A glutamine on a helix of the target, bacterial single-stranded DNA-binding protein, lies where the CDR loops of the starting nanobody converge. Around it are nonpolar side chains and a lysine on the same helix, a strand carrying methionine and tyrosine, and a stretch of the C-terminal tail.

Target sequence: MARSINKAIIIGNLTRDPEMRYTPDGQPVTSFGVATNRNWTSKDGEKKEEAEFHNLVAWGKLAEICSQLLRKGRRVYIEGRLQTKSWEGKDGVQRQRTEIVIEDMVALDPKDSGGEGPAVNQAPKEEEVPVIEVGEEKEADKVKAKASKEKHEEISEDEIPF

Starting nanobody sequence: QVQLVESGGGMVQPGGSLRLSCAASGFTVSSAIMSWVRRAPGKGPEWVSTILGINGRTSYADSVKGRFTISRDNAKNTLYLQMNSLKPEDTALYYCTALVIYLSGYGYSYKDYWGQGTQVTVSS

Co-folded model of the target and the binder:
Amino acid sequence: MARSINKAIIIGNLTRDPEMRYTPDGQPVTSFGVATNRNWTSKDGEKKEEAEFHNLVAWGKLAEICSQLLRKGRRVYIEGRLQTKSWEGKDGVQRQRTEIVIEDMVALDPKDSGGEGPAVNQAPKEEEVPVIEVGEEKEADKVKAKASKEKHEEISEDEIPF
Amino acid sequence: QVQLVESGGGMVQPGGSLRLSCAASGFTVSSAIMSWVRRAPGKGPEWVSTILGINGRTSYADSVKGRFTISRDNAKNTLYLQMNSLKPEDTALYYCTALVIYLSGYGYSYKDYWGQGTQVTVSS
Repeated sequence: MARSINKAIIIGNLTRDPEMRYTPDGQPVTSFGVATNRNWTSKDGEKKEEAEFHNLVAWGKLAEICSQLLRKGRRVYIEGRLQTKSWEGKDGVQRQRTEIVIEDMVALDPKDSGGEGPAVNQAPKEEEVPVIEVGEEKEADKVKAKASKEKHEEISEDEIPF
Repeated sequence: QVQLVESGGGMVQPGGSLRLSCAASGFTVSSAIMSWVRRAPGKGPEWVSTILGINGRTSYADSVKGRFTISRDNAKNTLYLQMNSLKPEDTALYYCTALVIYLSGYGYSYKDYWGQGTQVTVSS
């Protein structure tokens, strides 16, 4: 039993297509962003809306699965751990990036499910559990996601150490 | 019953060319992540190349870039590896691999499949 808990659990939508690459020793790594939204009503009755943007990284087999199944706009359930990396940029500036290192992923139905489905095989077995739709796509009042404080996340992929 | 059957290996002189084939059955190659992996004598497996099912994007190990080309023929359900400018260091048993992803209710499952391999030997 671990003496600490480091767990992140989110449901949200991809902000960009997954970007997969291989390390020099052949380990696949995939990165992408996910936006999560929250809505609430303030004490004054004003409806509030906020978006949080997350950096996600998957390794190995999960990296390959994410790159195959996911695209911008797809809705996902993610379990993972938080990891903050620090490095000195080429300009001498200390930089940090907090990522969710994915441990489990479930692709949920996309909010705009009119496009081409993934080119994957259907399971040969009979499914006993019906699809139960849970989530924020039923929130008819949500119009926009607010920009988050993640503007420094525009650092290019080749600047982020792995 | 998924099968991957490699062919096209053999002996070749340095600078020569070979084309490996991997005939797949039990799944569609365009819906899987297909890879070539090689094992040289006395060494562990080394990734060579991957082609993604959904968009056909290819990736290569640095040691083979510019010399090897991965491709597939969806009508024949076959994966290829064109190997040019072969070097003695390319001598290995070459395996075709597939990561097959199955959609299952509101989730997914996956399975890795490996062929038996085809030997490539590059020597004078």

Residues are numbered sequentially along each chain, not by an antibody scheme, which makes that glutamine Q68. Every complex described here is a model, and every binding outcome is predicted from such models rather than measured. Each trial is compared with the baseline, the best design up to that point.

Trial 1 makes the CDR3 substitutions L103→R and S104→R, and the pair is predicted to be damaging. Binder L103 rests against target L69 and V120 and forms backbone hydrogen bonds with N121 and A123, while binder S104 only grazes target A123. The variant cannot be placed reliably. Putting charge where leucine meets nonpolar side chains is a plausible cause, though neither arginine is tested alone.

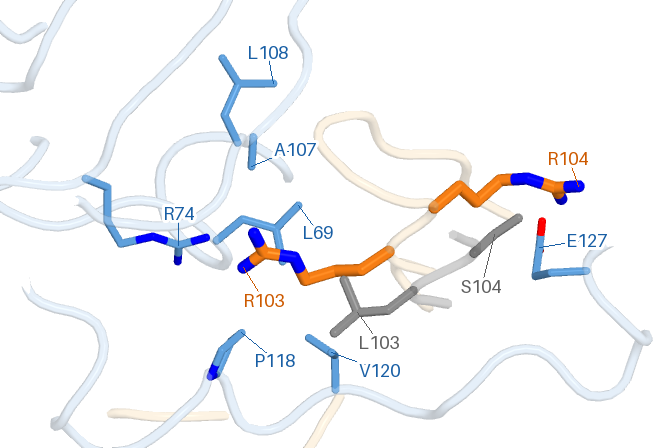
L103→R and S104→R laid onto the baseline pose near target L69, V120 and E127, with old side chains gray, new ones orange and target residues blue. Each close-up shows one of several predicted models, with close polar atoms joined by dashes; the description keeps to bonds found in a majority of the models.

Trial 2 introduces I54→N in CDR2, and the nanobody is predicted to bind more tightly. The isoleucine touches target Q68 and P118 and hydrogen-bonds to Q68 through its backbone. In a shifted pose, asparagine keeps both neighbors and bonds instead to the backbone of target S67. An amide may suit the polar backbone available near this end of the helix. N54 enters the baseline.

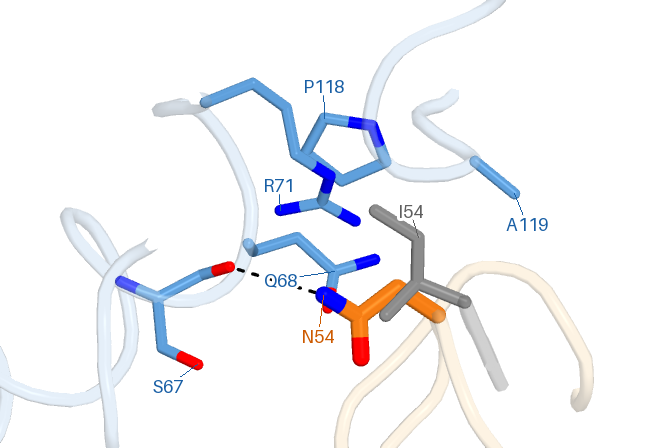
I54→N beside target S67, Q68, R71 and P118.

In trial 3, the CDR3 substitution Y102→N is predicted to be tolerated. The tyrosine lies along target N121 and A123, whereas asparagine finds no lasting partner. As the pose moves, binder S31 loses its backbone hydrogen bond to target Q68, but binder L103 and Y106 gain contact with target L69 and L108, respectively. These changes may offset one another. The baseline keeps Y102.

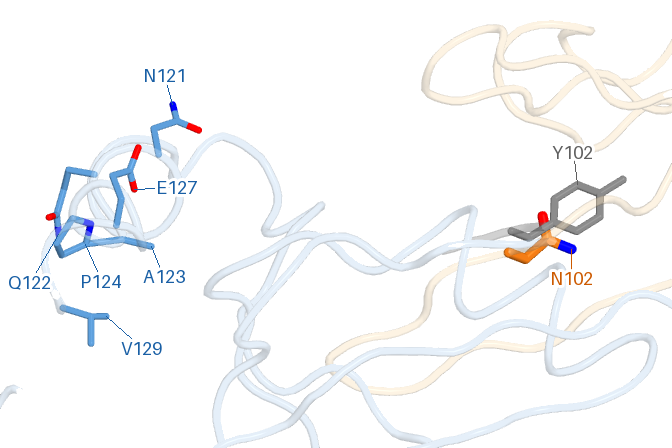
Y102→N with target N121, Q122, A123 and P124.

Trial 4 combines S31→D in CDR1 with L99→P in CDR3, and predicted binding is weaker. Serine contacts target A119 and makes a backbone hydrogen bond to Q68; aspartate merely brushes V120 and N121. Proline still meets target E64, as leucine does, but the binder shifts. Its Y110 gains a hydrogen bond to E64, while its D112 comes close to that same acid and its N54 loses the bond to target S67. Charge repulsion and the lost bonds could both contribute.

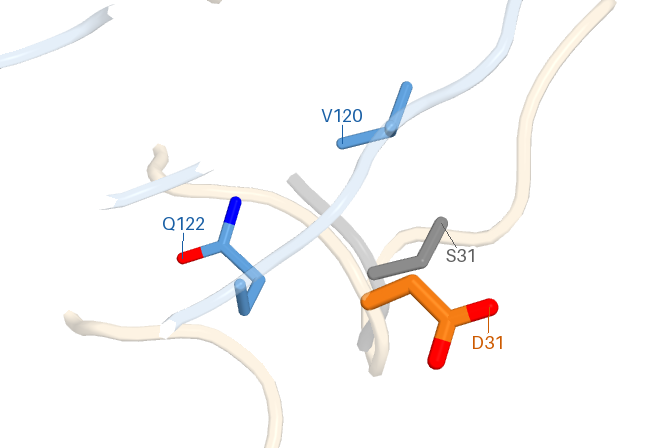
S31→D near target V120 and Q122, with the baseline laid onto the new pose.

Trial 5 pairs S30→M in CDR1 with L99→G and is predicted to be severely damaging. Binder S30 has no consistent contact to lose, while binder L99 sits against target E64. No dependable pose emerges. Glycine removes a contacting side chain and may loosen CDR3, making it the likelier cause, although the methionine cannot be excluded.

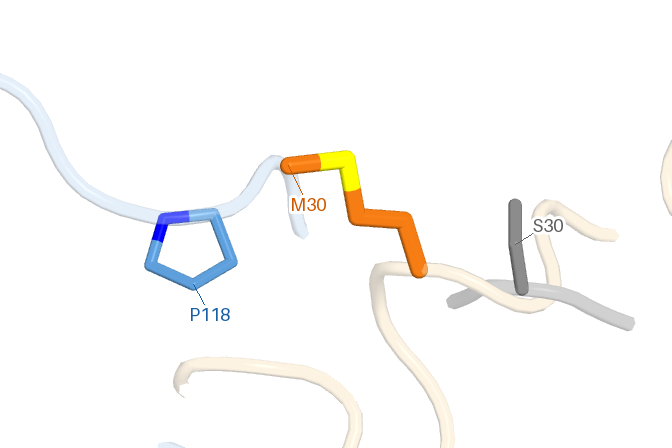
S30→M next to target P118.

With S31→Y and the CDR2 substitution L52→F, the trial 6 variant is predicted to bind more weakly. In the baseline, binder S31 fits beside target Q68 and A119, and binder L52 meets target M20. The aromatic rings may be too large for these spaces, but the variant's placement is too uncertain to show a clash.

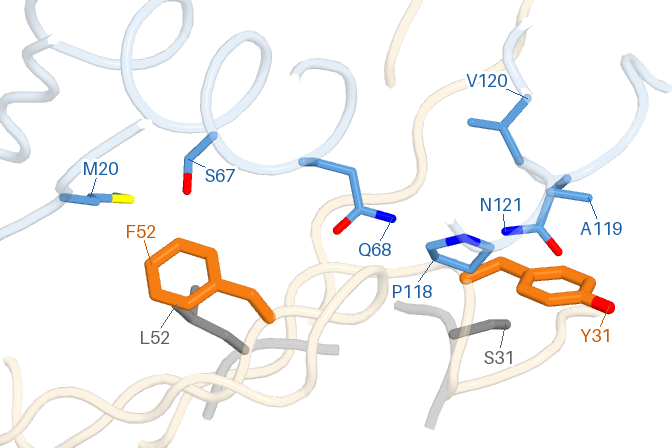
S31→Y and L52→F among target M20, Q68, A119 and N121.

Trial 7 brings S30→R and L52→I, which together are predicted to be advantageous. Binder position 30, previously unengaged, now contacts target A119 and hydrogen-bonds to Q68 through its backbone. Isoleucine retains leucine's contact with target M20 and adds S67 and Q68, so its branched shape may better span strand and helix. The shift costs the hydrogen bonds from binder S31 to target Q68 and from binder N54 to target S67. Both substitutions are carried forward, and neither can take sole credit.

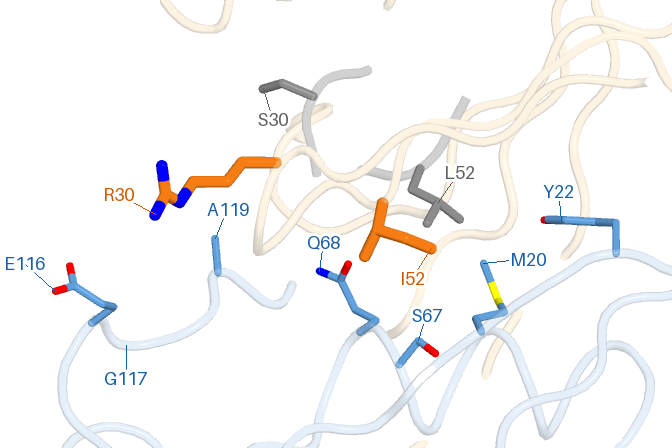
S30→R and L52→I with target M20, S67, Q68 and A119.

In trial 8, F27→L in CDR1 is predicted to weaken binding greatly. Phenylalanine only skims target N121, and leucine has no stable contact, so the direct loss explains little. The pose changes, however: binder R30 and N54 lose their backbone hydrogen bonds to target Q68, while binder S31 regains its own. The ring probably supports the shape of CDR1, as it often does in antibody domains.

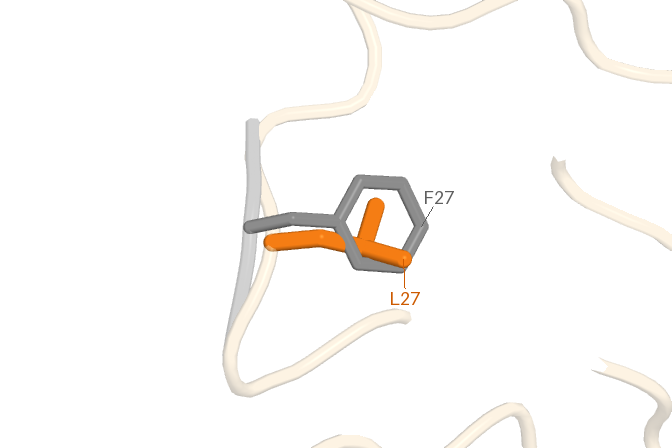
F27→L with the baseline laid onto the new pose and no target residue near enough to draw.

Trial 9 changes the neighboring residue, T28→L, and is predicted to be damaging. Threonine lightly touches target N121, and the leucine variant forms a backbone hydrogen bond to it. Elsewhere in the shifted complex, binder Y108 parts from target L69. That nonpolar contact may be worth more than the new bond.

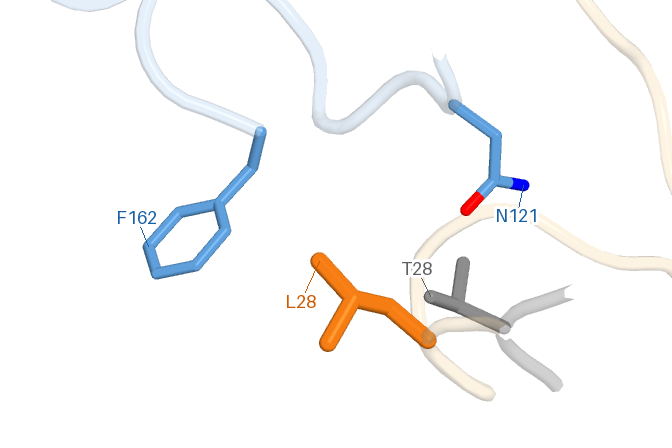
T28→L near target N121 and F162.

Trial 10 makes L99→Y and Y102→K in CDR3, giving a variant predicted to bind far more weakly. In this baseline, binder L99 lies against target K61, and binder Y102 runs along target N121 to P124. The variant has no trustworthy pose. Since position 102 accepts asparagine, suspicion falls more on the bulky ring at 99, though lysine's effect is not isolated.

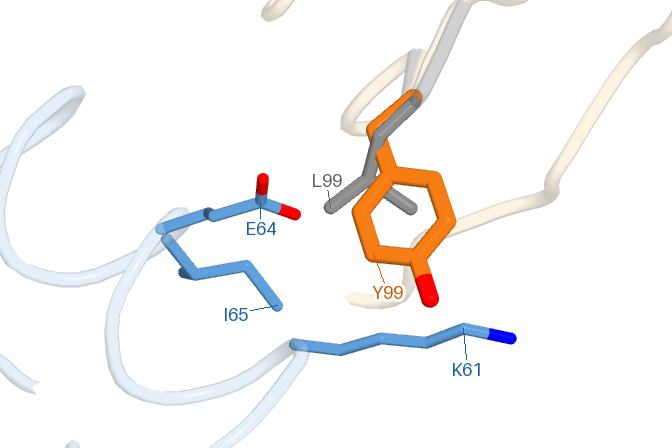
L99→Y laid onto the baseline pose beside target K61, E64 and I65.

For trial 11, I52→N and the CDR3 substitution G107→S are predicted to be strongly damaging. Isoleucine spans target M20, S67 and Q68, whereas asparagine leaves M20 and hardly reaches the others. Binder position 107 has no steady partner in either form. Binder R30, G53 and N54 all lose their backbone hydrogen bonds to target Q68, although S31 gains one. A nonpolar residue at 52 may therefore help hold CDR2 against the helix.

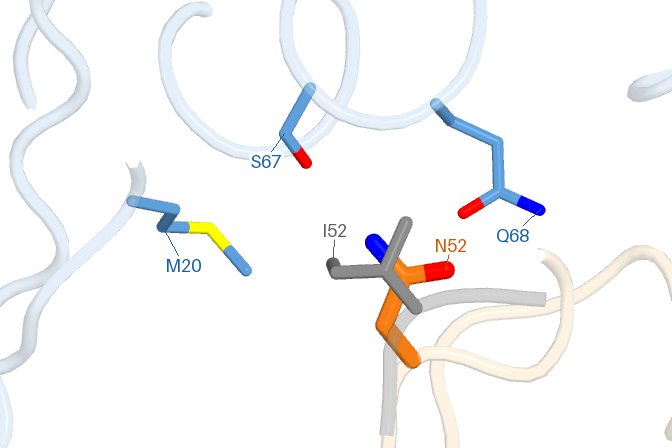
I52→N with target M20, S67 and Q68.

Trial 12 joins A32→K in CDR1 to N55→S in CDR2, and weaker binding is predicted. Alanine and lysine alike make only marginal contact with target Q68, and serine gives up asparagine's faint touch on target S67. The larger changes are next door: binder R30 and G53 lose their backbone bonds to Q68, and binder I52 loses its contact with it. The substitutions seem to act by displacing their neighbors.

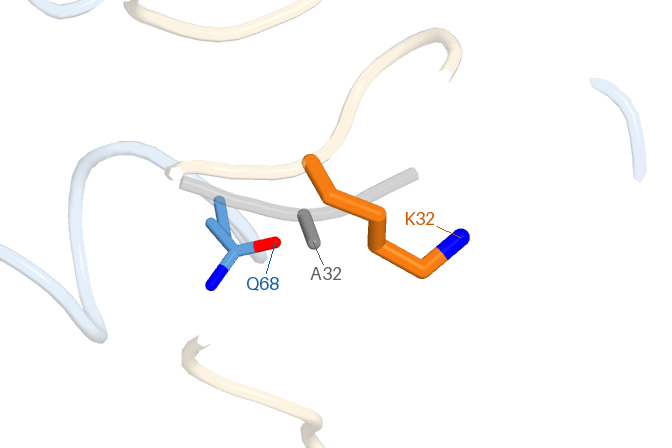
A32→K beside target Q68, with the baseline laid onto the new pose.

Trial 13 makes N54→I and S59→I in CDR2, and the result is predicted to bind more tightly. Binder position 54 gives up a hydrogen bond to the backbone of target Q68, keeps its own backbone bond to that residue, and gains contact with target R71. At binder position 59, serine touches only target Y22, while isoleucine also reaches M20. Fuller coverage of this nonpolar patch could explain a gain despite the reversal of trial 2, but the effects are not separated. Both substitutions join the baseline.

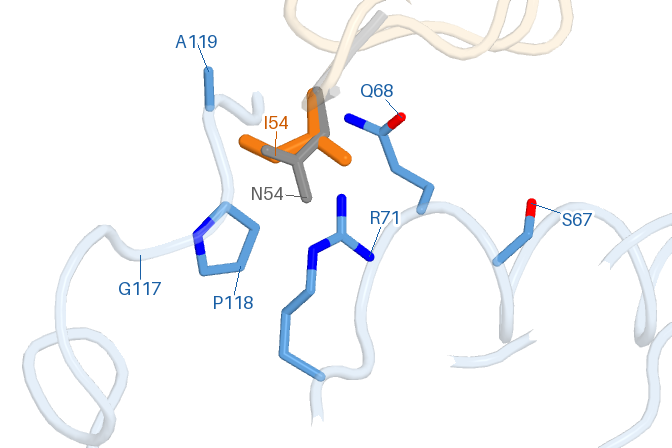
N54→I near target S67, Q68 and R71, with the baseline laid onto the new pose.

In trial 14, I54→V leaves predicted binding about the same. The shorter valine preserves both the backbone hydrogen bond and the contact with target Q68 but no longer reaches R71, which suggests that touching R71 adds little. I54 stays.

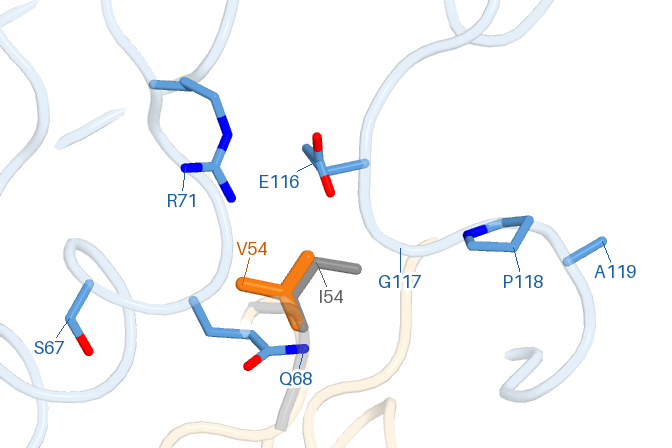
I54→V with target S67, Q68 and R71.

Trial 15 combines I52→Y with D112→R in CDR3 and is predicted to be highly damaging. Binder I52 nestles against target M20 and S67, and binder D112 forms a salt bridge with target K61. The variant cannot be positioned with confidence. Tyrosine could crowd the first site and arginine could repel the lysine at the second; either might account for the loss.

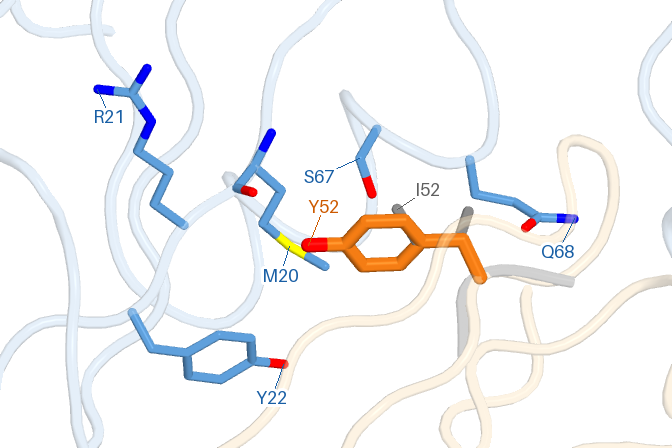
I52→Y laid onto the baseline pose among target M20, Y22, S67 and Q68.

Trial 16 introduces Y102→R, which is predicted to be tolerated. Tyrosine lines the target tail from N121 to P124, while arginine holds no steady contact in the shifted pose. As with asparagine, losing the ring appears to cost little, perhaps because the tail is flexible. The baseline is unchanged.

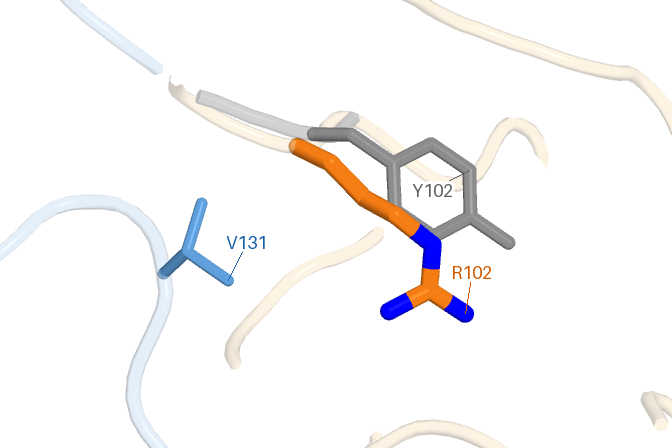
Y102→R near target V131, with the baseline laid onto the new pose.

The best design overall comes from trial 13. It differs from the start by S30→R, L52→I and S59→I, has a confidently modeled interface, and is predicted to bind far more tightly than the starting nanobody.

Final sequence: QVQLVESGGGMVQPGGSLRLSCAASGFTVRSAIMSWVRRAPGKGPEWVSTIIGINGRTIYADSVKGRFTISRDNAKNTLYLQMNSLKPEDTALYYCTALVIYLSGYGYSYKDYWGQGTQVTVSS

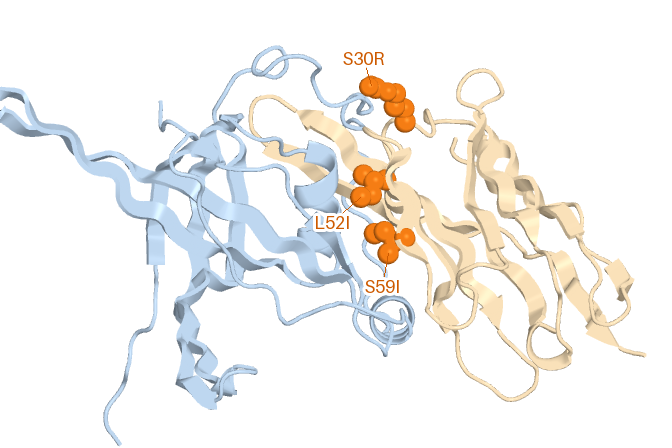
The whole final complex, with the target pale blue, the binder pale orange and the side chains from S30→R, L52→I and S59→I as orange spheres.

The predictions favor a binder that surrounds target Q68 with backbone hydrogen bonds, here from R30, G53 and I54, and covers target M20 and Y22 with nonpolar side chains. Isoleucines at binder 52 and 59 serve that patch alongside W47 and T50, although each arrives in a paired substitution. Along the helix, the models retain aliphatic and aromatic residues at binder I101, L103, Y108 and Y110 over target I65 and L69, and an acid at binder 112 opposite target K61. There is latitude at binder 54, where isoleucine, valine and asparagine all serve, and at binder 102, which accepts asparagine or arginine.

The predictions also favor keeping binder F27 and T28, whose single replacements are damaging despite their light contact with the target. With less certainty, because the evidence comes from pairs, they favor small residues at binder 31 and 32 and leucine at 99. On the same footing, the things to avoid in the binder are an aromatic ring or asparagine at 52, proline, glycine or tyrosine at 99, and positive charge at 103, 104 or 112.